Side-chain swaps in a nanobody against a SnoaL-like protein

The target is a SnoaL-like domain protein from Marinomonas: MNILALSDDEIRDLAEQIWGDMVKGANSKDWALYSKYMLPESADEQARAAVEHQWQYSKMFTSLTEEREFLSVLRQGDHVVVLWKQWSSKVEGDFLVMLYLKSIADEVKVIGSWIR

The starting binder is a nanobody (VHH): EVQLVESGGGLVQAGGSLRLFCAASGFTLSDDTMAWLRQAPGKRREWVALIDSDGNSSYADSVKDRFTISRDNAKNTVSLQMNSLKPEDTAIYFCARADGNKFELWGQGTQVTVSS

Modelled complex:
Amino acid sequence: MNILALSDDEIRDLAEQIWGDMVKGANSKDWALYSKYMLPESADEQARAAVEHQWQYSKMFTSLTEEREFLSVLRQGDHVVVLWKQWSSKVEGDFLVMLYLKSIADEVKVIGSWIR
Amino acid sequence: EVQLVESGGGLVQAGGSLRLFCAASGFTLSDDTMAWLRQAPGKRREWVALIDSDGNSSYADSVKDRFTISRDNAKNTVSLQMNSLKPEDTAIYFCARADGNKFELWGQGTQVTVSS
Repeated sequence: MNILALSDDEIRDLAEQIWGDMVKGANSKDWALYSKYMLPESADEQARAAVEHQWQYSKMFTSLTEEREFLSVLRQGDHVVVLWKQWSSKVEGDFLVMLYLKSIADEVKVIGSWIR
Repeated sequence: EVQLVESGGGLVQAGGSLRLFCAASGFTLSDDTMAWLRQAPGKRREWVALIDSDGNSSYADSVKDRFTISRDNAKNTVSLQMNSLKPEDTAIYFCARADGNKFELWGQGTQVTVSS
């Protein structure tokens, strides 16, 4: 499967499943679930340390709502970026999610994620 | 130009102490998660400590209670106080800034050598 050849709606459907699992992982502080779709090099010791630190100290990052607003798909070279407006049940405000996806050996993998 | 510059490395006997400094230029580090990582010859790079913008810190188990990471936002620096040094702490130490869950901005490193 080449994610760059998919429509925006097809990319969105894949990304909703991936980010949905990552939200569940963050809210339960479950690294295996959060990192399920990551490339191994994107889920290394340093990445895990940074994420688990955020889980310890960030209320927003561990209280993400299931509701979110899809914004866009961006095609950037060999990968796509999916954008949402995300909310938290414990911290007021709109948060931007950027999920970076790439096809590796016909599988869709997470190569990065940000919430700001 | 955005850069990080490490200093304070050197040769020290086992049981001794060293203090490493990391100076940021081209950006203000006050909003960033900062980290120290290290790489010994023939080994993979490993994280050592990180400190978030609120001053909360996390440490690798191998250095916990011996190393202390600090930030000084007024001087735009991060430091690493290393006590009770062991030969196993011998490595090049790198300062890094997190961007999301990735540490992409790196310094050139400073060598720490702990002799028995």

The site combines a helical stretch of the target, from S42 to Y57, with loop residue M38 and strand residues between V110 and R116. At the start, the binder's framework rests against target Q46 and A49, its CDR2 loop meets target A49, H53 and Y57, and its CDR3 loop reaches target Q46 and W114. Numbering is sequential along each chain, and every swap is in the binder. The structures and binding effects described here are plausible, but all are computed rather than measured. Each mutant is built on and compared with the current lead, initially the starting nanobody.

With D52->N + F103->I, computed binding goes down sharply. In the lead, binder D52 hydrogen-bonds to target H53, and binder F103 lies against target Q46. The mutant cannot be placed reliably on the target, so disturbing either contact could be responsible.

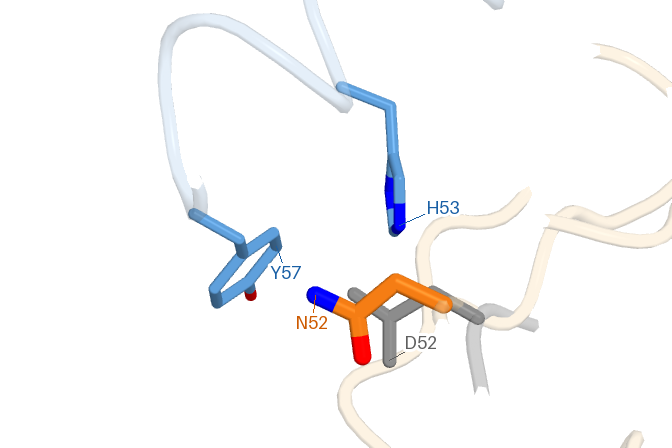
Binder D52->N near target H53 and Y57, with the old side chain gray, the new one orange and target residues blue. The close-ups each come from a single predicted structure, whose polar contacts are dashed; only those that persist from model to model count as bonds in the text.

S57->A leaves computed binding about level, and the lead stays. The CDR2 serine only grazes target H53 and Y57, while alanine makes a backbone hydrogen bond to that tyrosine. The serine hydroxyl seems dispensable.

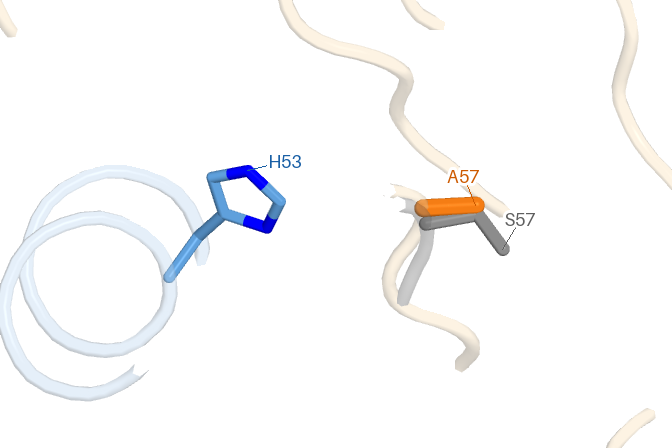
Binder S57->A beside target H53.

S58->F + G100->H is predicted to destabilize the complex greatly. Binder S58 hydrogen-bonds to target H53, and binder G100 skims target S113 and W114. No dependable pose emerges for the mutant. Phenylalanine cannot supply that hydrogen bond, and either new ring might crowd the interface.

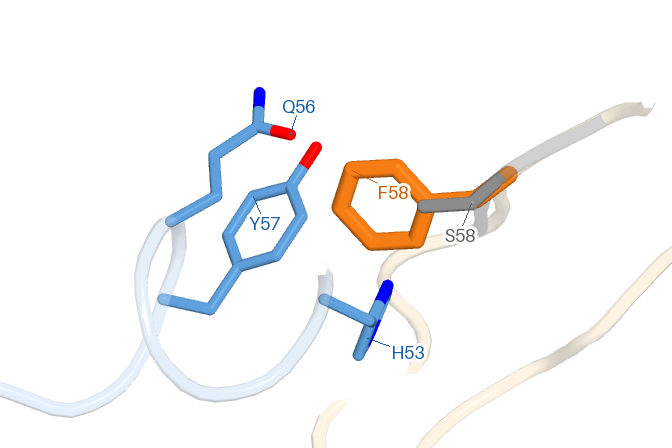
Binder S58->F, overlaid on the earlier pose, with target H53, Q56 and Y57.

For L50->I, computed binding is essentially unchanged, and the swap is not kept. Both side chains sit against target A49 and H53, suggesting that this CDR2 position accepts either hydrophobic shape. Hydrogen bonds appear elsewhere, from binder S57 to target Y57 and binder N101 to target S42, without evident benefit.

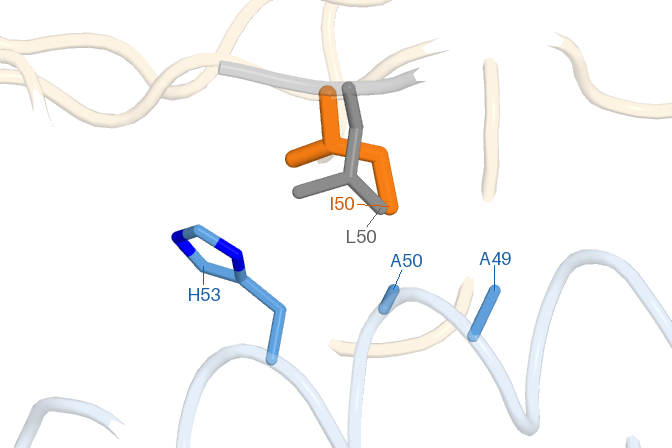
Binder L50->I with target A49, A50 and H53.

N101->W is predicted to stabilize the complex, and this mutant becomes the current lead. The CDR3 asparagine hardly reaches the surface around it, whereas tryptophan nestles against target M38, A47, V51, V110 and G112. Its broad ring probably fills a largely nonpolar hollow between helix and strand. The backbone hydrogen bond from binder S57 to target Y57 also appears.

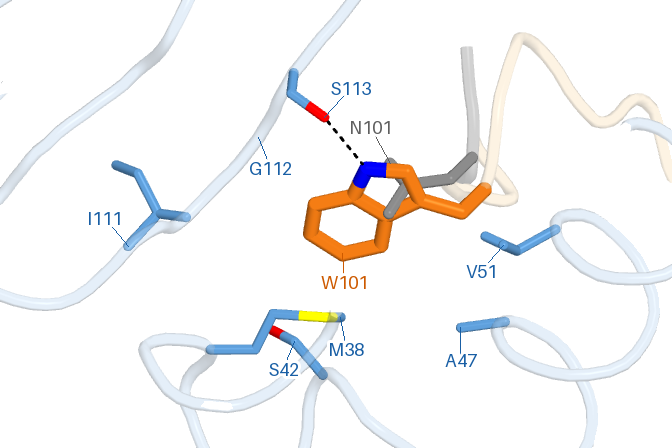
Binder N101->W among target M38, S42, A47, V51, I111, G112 and S113.

With F103->Y, computed binding goes up, and the swap is carried forward. Tyrosine preserves the ring's contact with target Q46 and adds a hydrogen bond to that residue's backbone, a likely source of the gain. Binder L50 also picks up contact with target A50.

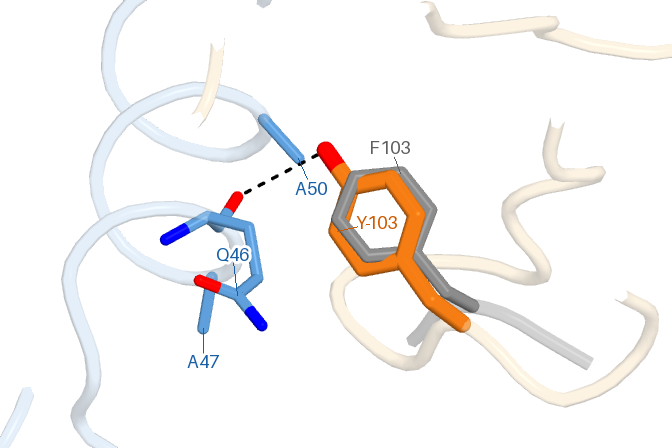
Binder F103->Y with target Q46, A47 and A50.

L50->T + N56->F + S58->L + W101->Y sends computed binding far down. In the lead, the three CDR2 residues cover target A49, A50, H53 and Y57, while binder W101 by now also touches target I111 and hydrogen-bonds to target S113. The mutant has no trustworthy pose. A smaller ring at 101 or the lost hydroxyl at 58 could matter, but no swap can be singled out.

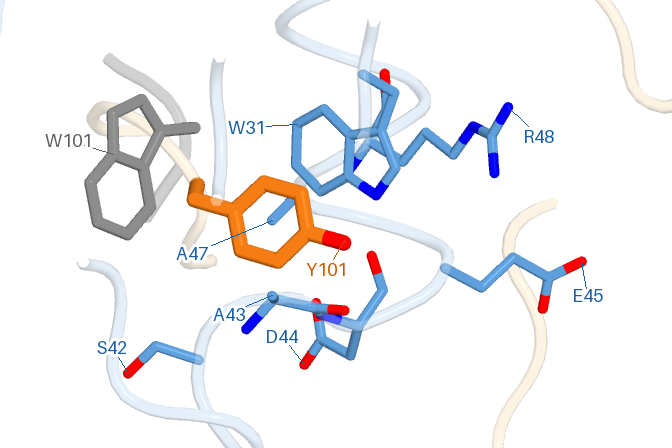
Binder W101->Y, overlaid on the earlier pose, near target W31, S42, E45, A47 and R48.

N56->H is predicted to destabilize the complex and is set aside. Asparagine and histidine both lean on target Y57, so the contacts do not explain the difference.

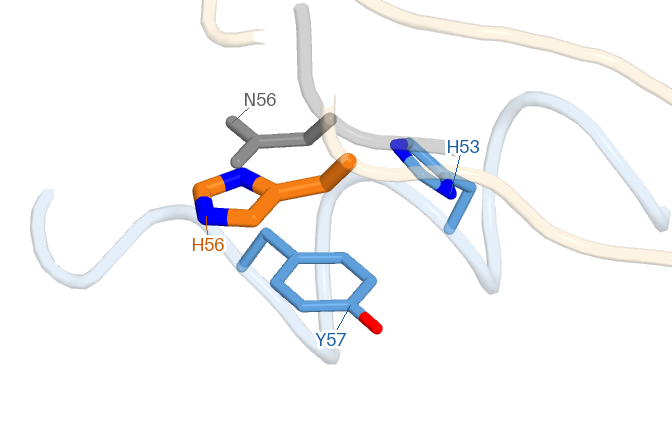
Binder N56->H with target H53 and Y57.

For N56->S + S57->P + D99->F + Y103->R, computed binding goes down steeply. The swaps affect the binder's contacts with target Y57 and Q46 and a light touch on target W114, and the mutant's placement is uncertain. Proline may distort the CDR2 backbone, and arginine removes an aromatic ring from beside target Q46, but these effects cannot be separated.

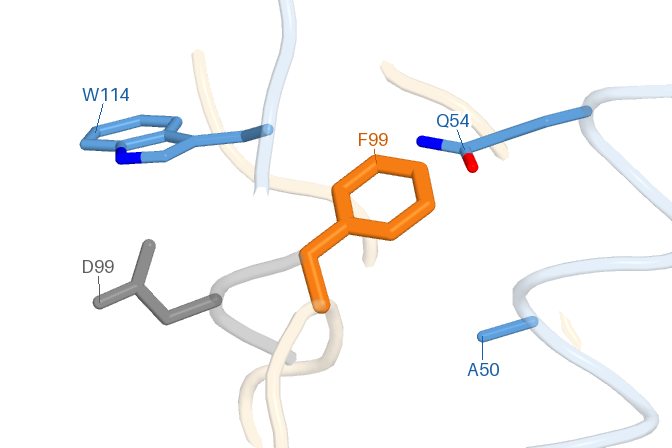
Binder D99->F, overlaid on the earlier pose, with target A50, Q54 and W114.

L50->S + N56->K + D99->P + Y103->R is predicted to destabilize the complex severely. Again there is no reliable structure to inspect. Serine offers less nonpolar surface to target A49, A50 and H53 than leucine does, and proline may reshape CDR3, though the two new positive charges could also contribute.

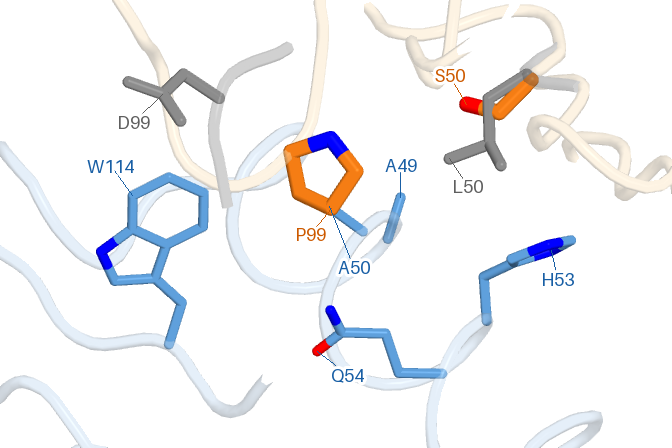
Binder D99->P + L50->S, overlaid on the earlier pose, with target A49, A50, H53, Q54 and W114.

With N56->S alone, computed binding goes down a long way. The binder adopts a different pose, in which serine touches and hydrogen-bonds to target K59 instead of resting on target Y57. Serine may be too short to maintain the original arrangement, and a new hydrogen bond need not make up for that.

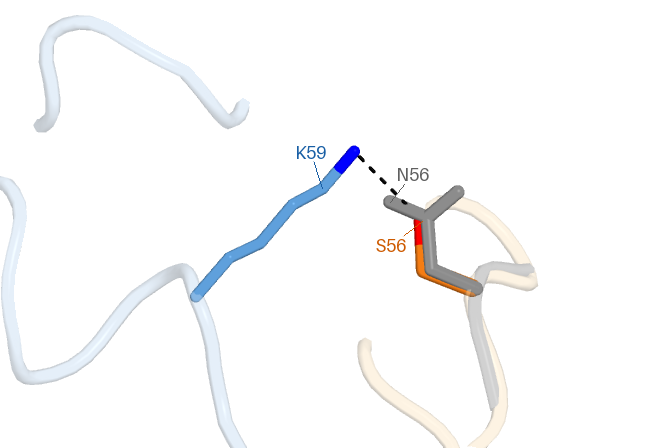
Binder N56->S near target K59, with the old binder overlaid on the new pose.

S57->W is predicted to destabilize the complex strongly. The backbone hydrogen bond to target Y57 disappears, tryptophan merely brushes target H53 and Y57, and binder L50 loses target A50. Since alanine is tolerated here, the likely problem is bulk that shifts the loop without finding a pocket.

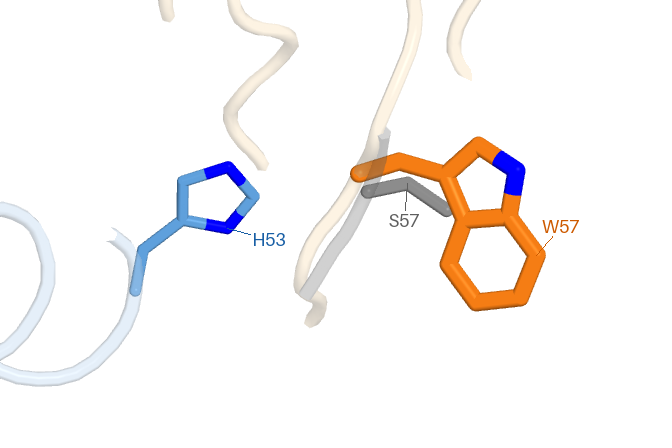
Binder S57->W beside target H53.

L50->N + Y103->R takes computed binding down heavily. The lead's leucine covers target A49, A50 and H53, and its tyrosine holds target Q46. The mutant yields no convincing pose, perhaps because a polar amide and a charged side chain are poor substitutes for those packing surfaces.

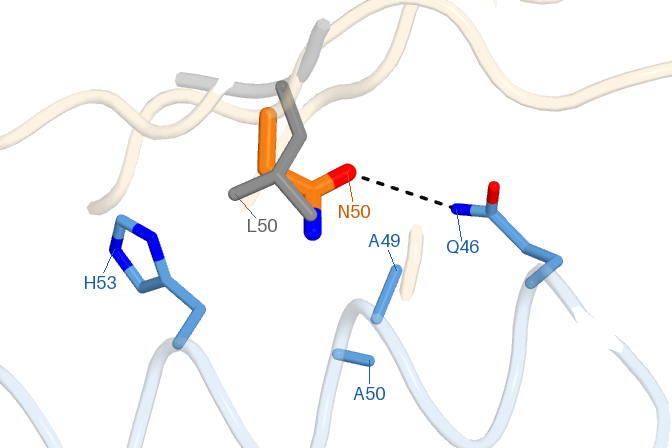
Binder L50->N with target Q46, A49, A50 and H53.

For L50->T + K102->M, computed binding goes down by a wide margin. Threonine keeps target H53 but loses target A49 and A50. Methionine gives up the lysine's hydrogen bond to the backbone of target I111 and finds no lasting contact. Either loss may matter, and a backbone hydrogen bond gained between binder R45 and target Q46 does not compensate.

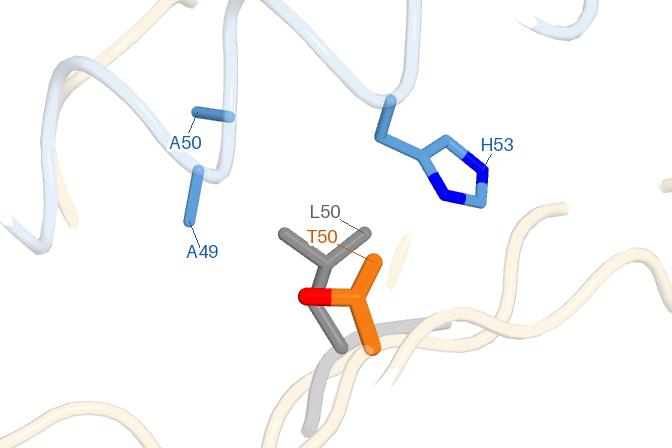
Binder L50->T with target A49, A50 and H53.

N56->H + A98->V is predicted to stabilize the complex, making this mutant the current lead. Histidine stays against target Y57, and the CDR3 valine just reaches target A50, where alanine had no consistent contact. Because N56->H alone lowers computed binding on the same lead, valine appears responsible, at least alongside histidine. The contacts do not show why, especially as binder L50 loses target A50 and binder W101 loses target V110.

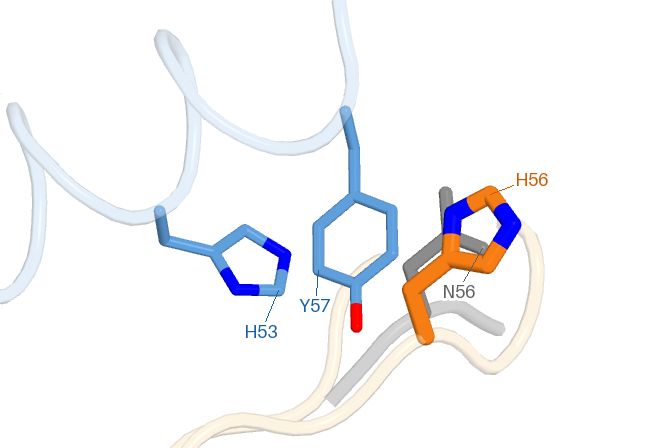
Binder N56->H beside target H53 and Y57.

With S30->R + D54->E + S57->A + K102->L, computed binding goes up, and all four swaps are kept. Binder positions 30 and 54 make no persistent target contact before or after, and alanine retains the backbone hydrogen bond to target Y57. Leucine gives up the lysine's bond to target I111 but stays against target W114, whose ring may suit a nonpolar neighbor. Binder L50 also regains target A50. No single swap can be credited.

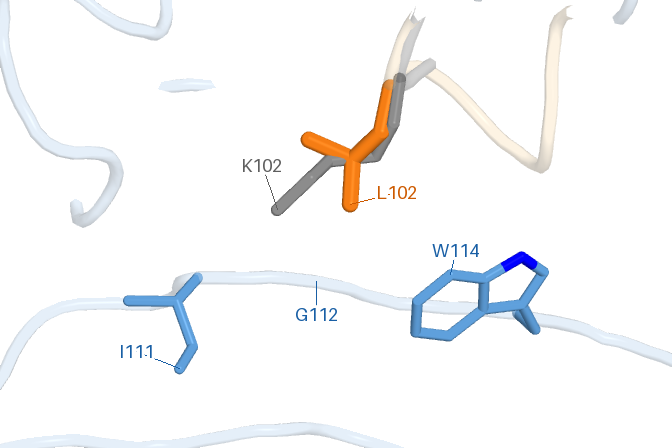
Binder K102->L with target I111, G112 and W114.

This last mutant is the best design overall, with computed binding far above that of the start: EVQLVESGGGLVQAGGSLRLFCAASGFTLRDDTMAWLRQAPGKRREWVALIDSEGHASYADSVKDRFTISRDNAKNTVSLQMNSLKPEDTAIYFCARVDGWLYELWGQGTQVTVSS

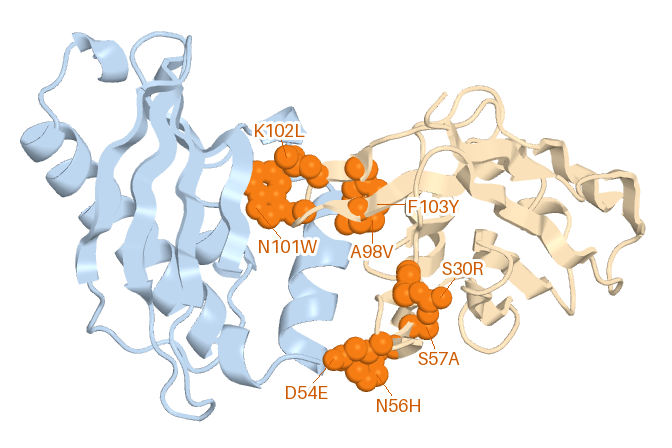
The whole final complex, with the target pale blue, the binder pale orange and side chains that differ from the start as orange spheres.

Against this target, the predictions favor two aromatic anchors in the binder's CDR3, each supported by a single swap. Tryptophan at 101 lies among target M38, A47, V51 and V110 to G112 and hydrogen-bonds to target S113. Tyrosine at 103 rests on target Q46 and A50 and bonds to the backbone of the former. Nearby, binder D99 and L102 meet target W114, and D99 forms a salt bridge with target R116, although neither position is tested alone. Valine at binder position 98 is favored in company with histidine at 56.

Along the target helix, where binder framework residues L37 and W47 also rest, the predictions favor leucine or isoleucine at binder position 50 and keeping binder D52 and S58 as hydrogen-bond partners for target H53. Target Y57 is best served by asparagine at binder position 56, or histidine paired with V98, and by a small residue at 57. The clearest things to avoid are serine at 56 and a bulky ring at 57. Polar residues at 50 and arginine at 103 also accompany large predicted losses, but they appear only in combination with other swaps.